# Designing an antibody against a Corynebacterium LigA domain protein

The target is an extradiol ring-cleavage dioxygenase LigAB LigA subunit domain-containing protein from Corynebacterium.

Target sequence: MQAVLDKTFVDRMKADLALVAQFYDNPAATLEEAGVSEEFARAILHRDGNALLAMGWNAEEMNVALSGGHTSSPFHCGS

Starting Fv, heavy (HC) and light (LC) chains, each numbered sequentially: VH: EVQLVESGGGLVQPGGSLRLSCAASGFTFWLYRIHWVRQAPGKGLEWVGAIEYLLDETNYADSVKGRFTISADTSKNTAYLQMNSLRAEDTAVYYCARYVRTRTGSALEYWGQGTLVTVSS VL: DIQMTQSPSSLSASVGDRVTITCRASQVISNYLAWYQQKPGKAPKLLIYAASKLQSGVPSRFSGSGSGTDFTLTISSLQPEDFATYYCQQTYNAPLTFGQGTKVEIK

The predicted pose of the binder on its target:
């Protein structure tokens, strides 16, 4: 259901404030370094809670994964 | 390590079509936005458009909107620029570039070598 | 669209000179501005992003300043390898427009 690295990333985000800050600053590089799956990265960047539920994430894990603060359109305002 | 290589340029008649490729290596292709930038001979840089694969978003300069289409094939780590209804003013070297976006800044960090498109009868 | 106006269009300077190039945006873009160097027959190379941050591997004689609408690229001591054309680009909103370029020639 979920890749091991996707779970590892979520678990780290719960406790590692430096990782949280890194993710806010540079989402792509952080997800790349963490080795997350394409399906998970897509769900995070779309802020797609239904996709995360379908992959088996619970509400707490989804809240952690979605804490990154992305816009739906990267071509506007500070893009 | 990061590499972008454009190909597919050549001579084409006005009204014709051409597809350019941007082959990527050394990074996780589907995580990054790819931009196309062109430069007419002896002229400045002109932004053409971009694709962000994970957000299913494309954007185009008005000068090419409706004629050019950017797409990606992540299984080949390749972005494409499909150019239709070509005009003489589309004659340029076409570059692809990987965009870096951070909270503190953004820019076209890595560029390919470019591929020349000549639109002439 | 946000228009970017560079000046001068070209300049000649001697090795060791301090060179400044300016870029003005038609509307406020905060610090979302990049500077590129392009040598003849080559792709552009990123020098400065976020108006003032030096890209890795770029010599420290290059610096950027400004915020809002008015920006400056400075070369503190011009070197022979700095013969090139320089472009600014706003990265605030698509289309991500470039200035017209500034050609720097060494006397």
């Amino acid at each position: 259901m979920q890749a091991v690295l996707d779970k590892t990333f979520v678990d780290r985000m719960k406790a590692d404030l430096a990782l949280v800050a890194q993710f806010y600053d540079n989402p792509a590089a952080t997800l790349e370094e963490a080795g997350v799956s394409e399906e998970f990265a897509r769900a995070i960047l779309h802020r797609d809670g239904n996709a995360l539920l379908a992959m088996g994430w619970n509400a707490e894990e989804m809240n952690v994964a979605l804490s990154g603060g992305h816009t739906s359109s990267p071509f506007h305002c500070g893009s | 390590e990061v590499q972008l290589v454009e190909s597919g340029g050549g001579l084409v008649q006005p009204g014709g079509s051409l597809r350019l490729s941007c082959a990527a290596s050394g990074f996780t292709f589907w995580l990054y936005r790819i931009h196309w930038v062109r430069q007419a001979p002896g002229k400045g840089l002109e932004w053409v458009g971009a694709i962000e694969y994970l957000l299913d978003e494309t954007n185009y300069a008005d000068s090419v909107k409706g004629r050019f289409t950017i797409s990606a094939d992540t299984s080949k780590n390749t972005a494409y620029l499909q150019m239709n209804s070509l005009r003489a003013e589309d004659t340029a070297v076409y570059y692809c570039a990987r965009y870096v976006r951070t909270r503190t800044g953004s820019a076209l960090e890595y560029w390919g070598q470019g591929t020349l498109v000549t639109v002439s009868s | 669209d946000i228009q970017m106006t560079q000046s001068p269009s070209s300049l000649s300077a001697s090795v060791g000179d301090r060179v400044t190039i300016t870029c003005r945006a038609s509307q406020v873009i905060s610090n979302y501005l990049a500077w590129y160097q392009q040598k003849p027959g080559k792709a552009p190379k990123l020098l400065i992003y976020a108006a003032s941050k030096l890209q890795s591997g770029v010599p420290s004689r290059f610096s950027g300043s400004g915020s809002g609408t008015d920006f400056t690229l400075t070369i503190s001591s011009l070197q022979p390898e700095d013969f090139a054309t320089y472009y600014c680009q706003q990265t605030y909103n698509a289309p991500l427009t470039f200035g017209q370029g500034t050609k720097v020639e060494i006397k």

Every structure and outcome here comes from computed predictions, not from measurements.

## Round 1: HC Tyr32Arg + Tyr99Glu + Ser106Phe

Does Tyr32Arg + Tyr99Glu + Ser106Phe leave binding intact? No, it is predicted to impair it.

HC Tyr32 packs against target Ala28 and Glu32, hydrogen-bonding to the latter; arginine keeps the Ala28 contact and forms a salt bridge with Glu32. HC Phe106 newly reaches target Pro74, while position 99 makes no lasting contact either way. The binder shifts, and HC Arg33 and Glu52 lose Pro74, so the gains may not repay the rearrangement.

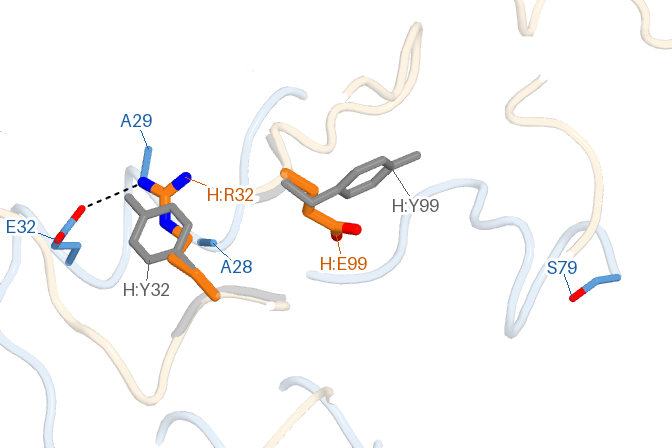
HC Tyr32Arg + Tyr99Glu near target Ala28 and Glu32, with old side chains gray, new ones orange and target residues blue. Only one of the repeated predictions is pictured each time, with dashes for its possible hydrogen bonds; a bond that most other predictions lack is treated as absent in the text.

## Round 2: HC Tyr53His + Glu57Asp + Val100Pro

Is it correct that Tyr53His + Glu57Asp + Val100Pro outperforms the parent sequence? Incorrect; it is predicted to underperform.

HC Tyr53 hydrogen-bonds to target Glu38, whereas HC Glu57 and Val100 only graze the target. The variant cannot be placed reliably. Histidine's shorter reach or proline's backbone constraint could be responsible.

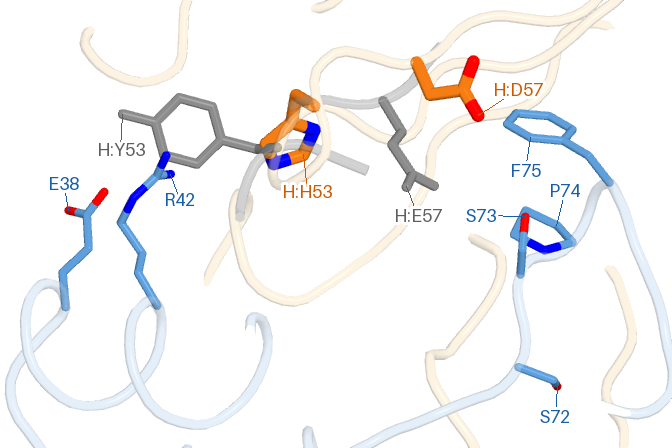
HC Tyr53His + Glu57Asp with target Glu38, Arg42 and Ser72 to Phe75.

## Round 3: HC Leu54Gln + Leu55Val

Is Leu54Gln + Leu55Val harmful or helpful to the complex? Very harmful, the prediction says.

HC Leu54 rests on target Ala41, Arg42 and Leu45, and HC Leu55 on target Leu45, His46 and Pro74. No dependable binding arrangement emerges for the variant. Making one leucine polar and shortening the other plausibly spoils their hydrophobic fit against this helix.

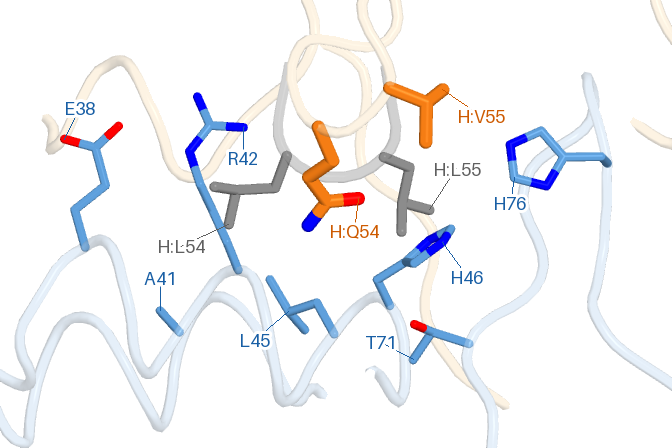
HC Leu54Gln + Leu55Val beside target Ala41, Arg42, Leu45 and His46.

## Round 4: HC Arg33Ala + Arg101Lys

If Arg33Ala + Arg101Lys were built, would it beat the parent sequence? Most likely yes, by the prediction.

HC Ala33 still touches target Pro74, but gives up arginine's hydrogen bond to that backbone and its contact with Phe75. HC Lys101 keeps its own Pro74 contact and adds a hydrogen bond to the backbone of target Ser73. Less bulk around this loop may help. Both substitutions enter the parent sequence.

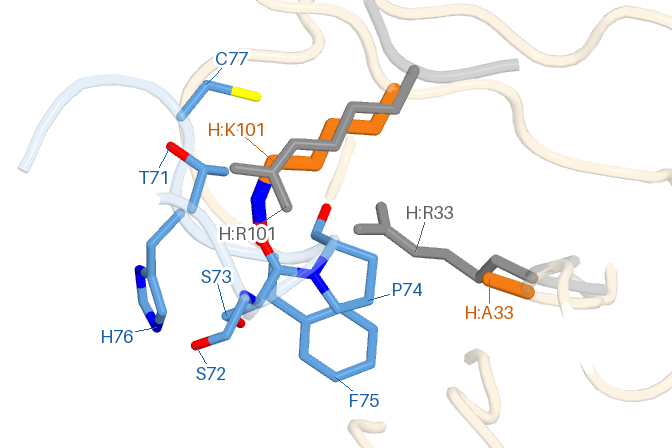
HC Arg33Ala + Arg101Lys against the target loop from Thr71 to Cys77.

## Round 5: HC Leu54Ile + LC Leu96Trp

Does binding survive HC Leu54Ile + LC Leu96Trp? Yes, and it is predicted to improve.

HC Ile54 loses target Ala41 but still packs on Arg42 and Leu45 and keeps its backbone hydrogen bonds to Arg42 and His46. LC Leu96 has no stable contact, whereas tryptophan reaches target Pro74 and Phe75, whose rings suit a broad aromatic partner. That is an attractive explanation, though neither change is tested alone. Both carry forward.

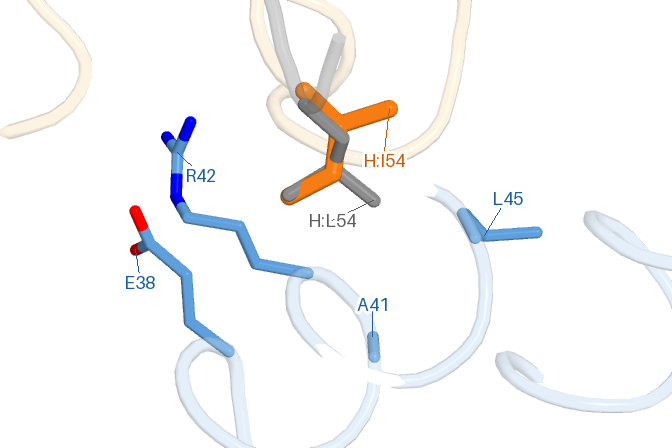
HC Leu54Ile beside target Ala41, Arg42 and Leu45.

## Round 6: HC Trp30Phe + Glu52Asn

Can we say that Trp30Phe + Glu52Asn outperforms the parent sequence? No; predicted performance is on par.

HC Trp30 covers target Ser37, Glu38 and Ala41, while the smaller phenylalanine meets only Glu38. HC position 52 touches target Pro74 with either side chain. Neither the larger ring nor the charge seems essential. The parent sequence stays.

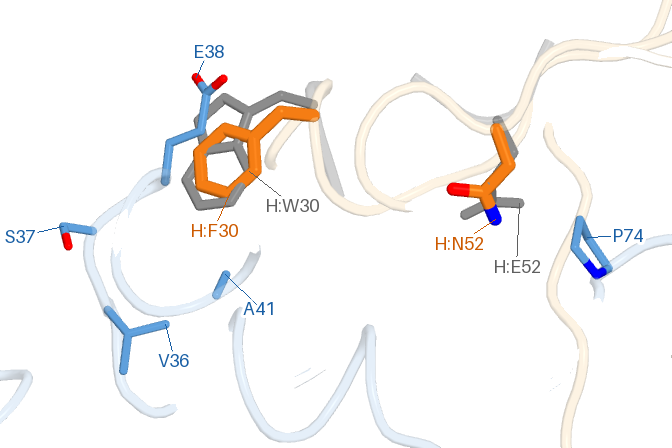
HC Trp30Phe + Glu52Asn with target Ser37, Glu38, Ala41 and Pro74.

## Round 7: HC Leu55Asp + Glu57Trp

Does Leu55Asp + Glu57Trp help or harm the complex? It harms the modelled complex.

HC Asp55 trades packing on target Leu45 and Pro74 for hydrogen bonds to His46 and Ser73. HC Trp57 meets target His76 instead of Pro74 and Phe75. The binder moves, and HC Ala50 and Asn59 lose Phe75. As in round 3, removing Leu55 may sacrifice useful hydrophobic contact.

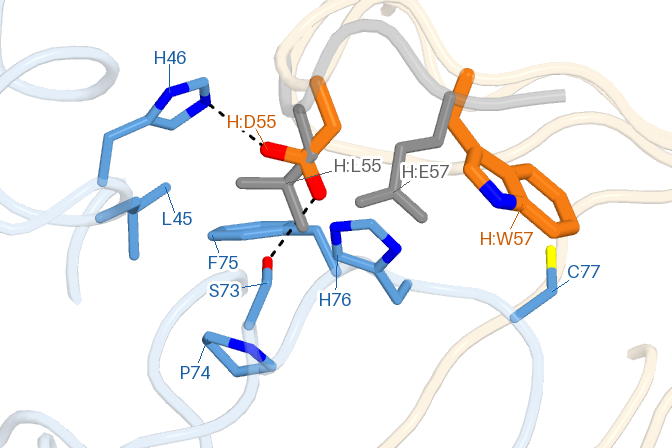
HC Leu55Asp + Glu57Trp near target Leu45, His46 and Ser73 to His76.

## Round 8: HC Thr28Asn + Leu31Met + Arg103Lys

Once built, would Thr28Asn + Leu31Met + Arg103Lys bind better than the parent sequence? Probably not; it is expected to fall far short.

HC Thr28 hydrogen-bonds to target Glu32 through both backbone and side chain, and HC Leu31 packs on target Leu31 and Glu32. HC Arg103 hydrogen-bonds to target Tyr24 and the Asp25 backbone. With all three altered, no trustworthy pose appears, and we cannot single out a cause.

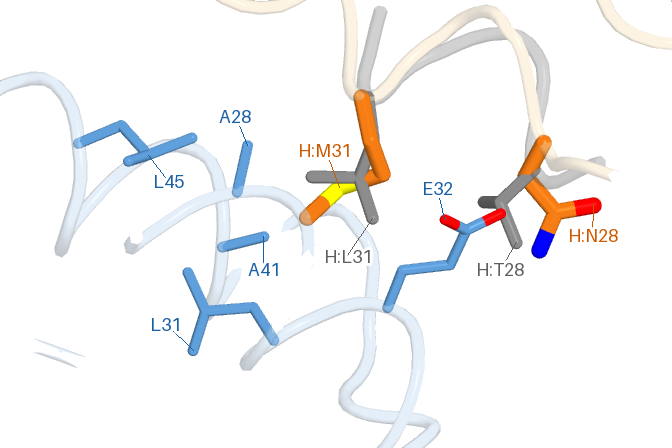
HC Thr28Asn + Leu31Met near target Ala28, Leu31 and Glu32.

## Round 9: HC Phe27Tyr + Tyr53Phe

Is binding preserved with Phe27Tyr + Tyr53Phe? No, predicted binding drops sharply.

HC position 27 only brushes target Glu32 either way. HC Phe53 lacks the hydroxyl that bonds to target Glu38, and makes a backbone hydrogen bond to Arg42 instead. HC Trp30, Leu31 and Tyr32 each lose a contact. The missing hydroxyl may matter, but so may a disturbed first HC loop.

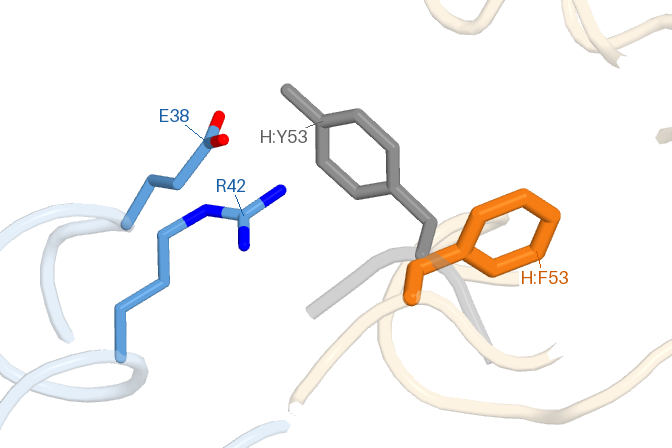
HC Tyr53Phe with target Glu38 and Arg42.

## Round 10: HC Trp30Phe + Glu57Ser + Thr102His

Is it fair to say that Trp30Phe + Glu57Ser + Thr102His surpasses the parent sequence? No; the two are predicted to be about level.

HC Phe30 again meets only target Glu38, HC Ser57 largely withdraws from target Pro74 and Phe75, and LC Trp96 loses Phe75. HC His102 adds a hydrogen bond to the packing that threonine makes on target Asn26. These changes may cancel or simply matter little, and none is kept.

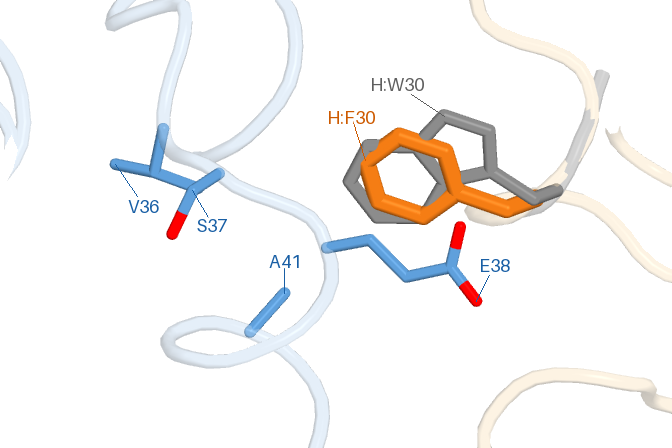
HC Trp30Phe beside target Ser37, Glu38 and Ala41.

## Round 11: HC Phe27Asn + Thr102Arg

Is Phe27Asn + Thr102Arg good or bad for the complex? Much the worse for it, in the prediction.

HC Arg102 swaps packing on target Asn26 for a salt bridge to Asp25. HC Asn27 makes no lasting contact, and neighbouring Thr28 loses its backbone hydrogen bond to target Glu32. Together with round 9, this suggests that Phe27 supports its loop's shape, although both rounds change something else too.

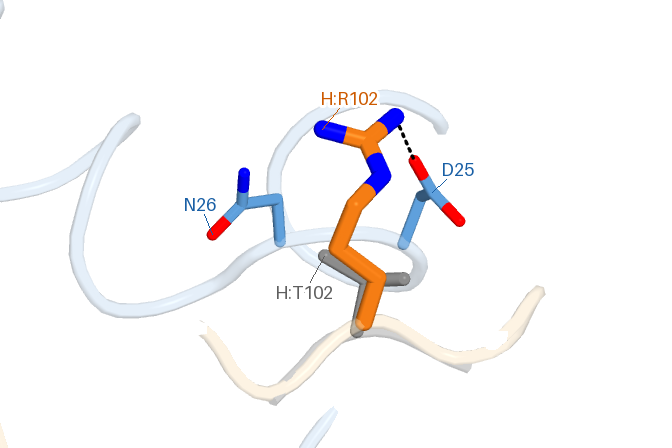
HC Thr102Arg with target Asp25 and Asn26.

## Round 12: HC Tyr32Leu + Asn59Asp

Would a Tyr32Leu + Asn59Asp variant beat the parent sequence? Probably not; it is predicted to trail badly.

Leucine cannot supply HC Tyr32's hydrogen bond to target Glu32, and aspartate adds a charge where HC Asn59 packs on target Phe75. Either could hurt, but the variant's placement is too uncertain to say which.

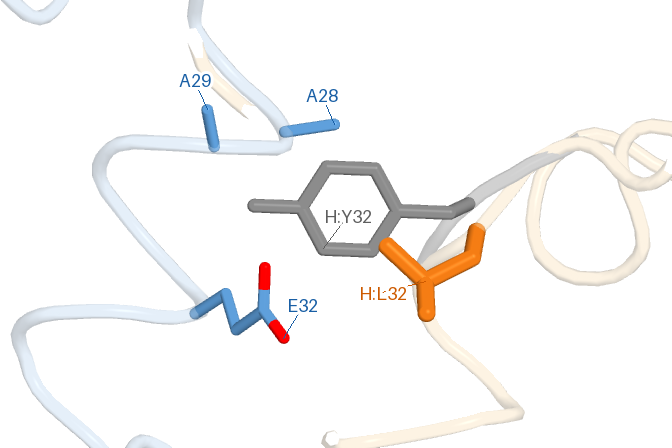
HC Tyr32Leu near target Ala28, Ala29 and Glu32.

## Round 13: HC Tyr32His + Thr104Asn

Does Tyr32His + Thr104Asn leave binding unharmed? No, predicted binding weakens.

HC His32 still packs on and hydrogen-bonds to target Glu32, but loses Ala28. HC Asn104 bonds to target Asp25, which threonine scarcely reaches, while LC Asn93 loses its bond to target Cys77. Tyrosine's advantage may lie in combining ring packing with a hydrogen bond.

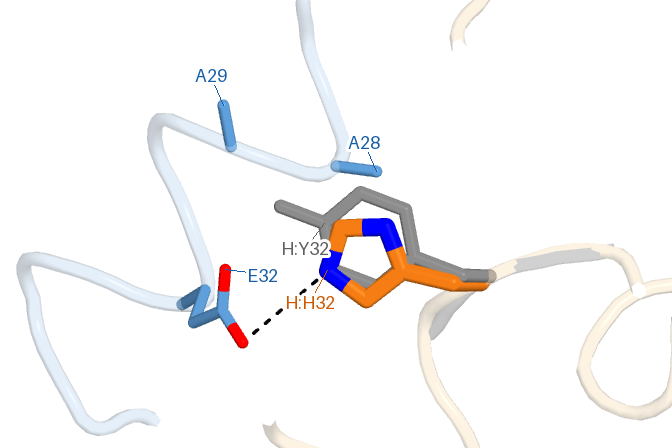
HC Tyr32His near target Ala28, Ala29 and Glu32.

## Round 14: HC Trp30Phe + Glu57Asp + Val100Leu

Is it correct that Trp30Phe + Glu57Asp + Val100Leu outperforms the parent sequence? Correct; it is predicted to do better.

HC Phe30 touches only target Glu38, HC Asp57 releases target Pro74 and Phe75, and HC Leu100 has no persistent contact. HC Ile54 picks up target Ala41, but the LC loses contacts with target Cys77. The contacts do not explain the gain, and Trp30Phe has already appeared in two neutral rounds. All three join the parent sequence.

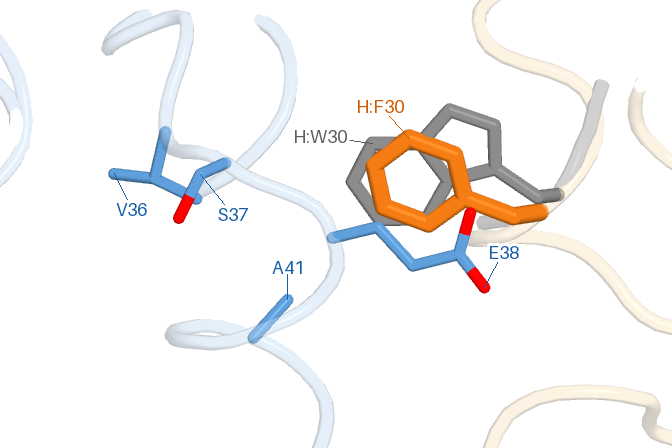
HC Trp30Phe near target Val36, Ser37, Glu38 and Ala41.

## Round 15: HC Phe30Tyr + Tyr32His + Arg103Lys

Is Phe30Tyr + Tyr32His + Arg103Lys helpful or harmful? Harmful to the computed complex.

HC Tyr30 adds hydrogen bonds to the target backbone at Val36 and Glu38, but HC Tyr53 loses Glu38, perhaps displaced. HC His32 again gives up target Ala28. HC Lys103 preserves arginine's contacts with target Tyr24 and Asp25 and adds a backbone hydrogen bond, making it the least obvious suspect.

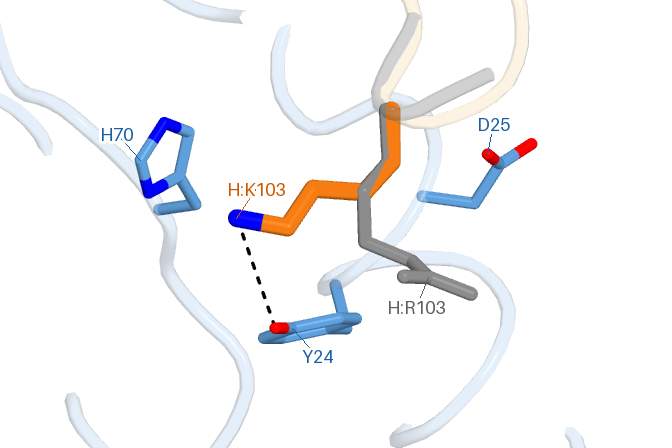
HC Arg103Lys with target Tyr24, Asp25 and His70.

## Round 16: HC Ala107Gly + LC Asn31Ser

If made, would HC Ala107Gly + LC Asn31Ser beat the parent sequence? Probably not; they are predicted to be even.

Neither position holds a steady target contact before or after, which fits the result, although HC Tyr53 loses its packing on target Glu38. The parent sequence stands.

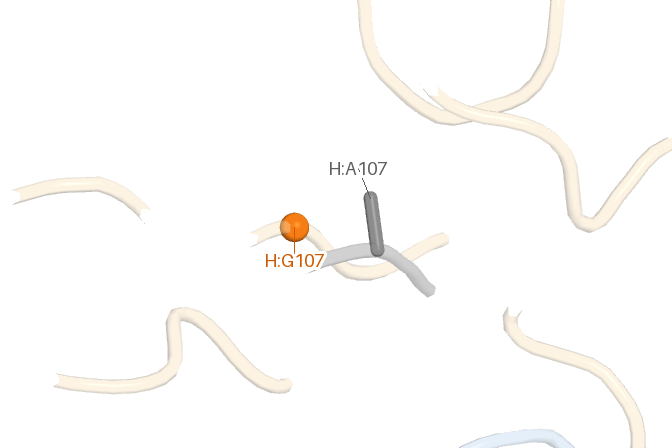
HC Ala107Gly, with no target residue close enough to be drawn.

## What does this target want from a binder?

The best design comes from round 14. It carries HC Trp30Phe + Arg33Ala + Leu54Ile + Glu57Asp + Val100Leu + Arg101Lys and LC Leu96Trp, and is predicted to bind far better than the start, with a confidently modelled interface.

Final sequence: VH: EVQLVESGGGLVQPGGSLRLSCAASGFTFFLYAIHWVRQAPGKGLEWVGAIEYILDDTNYADSVKGRFTISADTSKNTAYLQMNSLRAEDTAVYYCARYLKTRTGSALEYWGQGTLVTVSS VL: DIQMTQSPSSLSASVGDRVTITCRASQVISNYLAWYQQKPGKAPKLLIYAASKLQSGVPSRFSGSGSGTDFTLTISSLQPEDFATYYCQQTYNAPWTFGQGTKVEIK

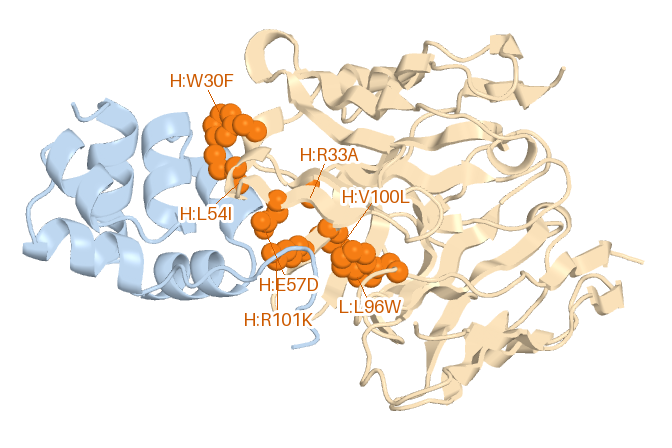
The final complex, with the target pale blue, the binder pale orange and side chains that differ from the start as orange spheres.

The predictions favor hydroxyl donors for the target's helical glutamates: HC Thr28 and Tyr32 for Glu32, and HC Tyr53 for Glu38, with HC Leu31 and Phe30 packing alongside. Around target Leu45 they favor hydrophobic HC Ile54 and Leu55, while HC Asp56 pairs with target Arg42. HC Thr102 and Arg103 cover target Tyr24 to Asn26, partly through backbone bonding.

At the target's Ser72 to His76 loop, HC Lys101 bonds to the backbone and packs on Pro74, and LC Tyr92 meets His76. Small HC Ala33 and aromatic LC Trp96 each arrive in an improving pair, though neither keeps a steady contact in the final model.

The predictions discourage replacing HC Phe27, Tyr32, Tyr53 or Leu55, with the caution that each is only ever changed alongside other residues. They also warn against trading established packing for an extra salt bridge or hydrogen bond, since several variants gain one and still fare worse.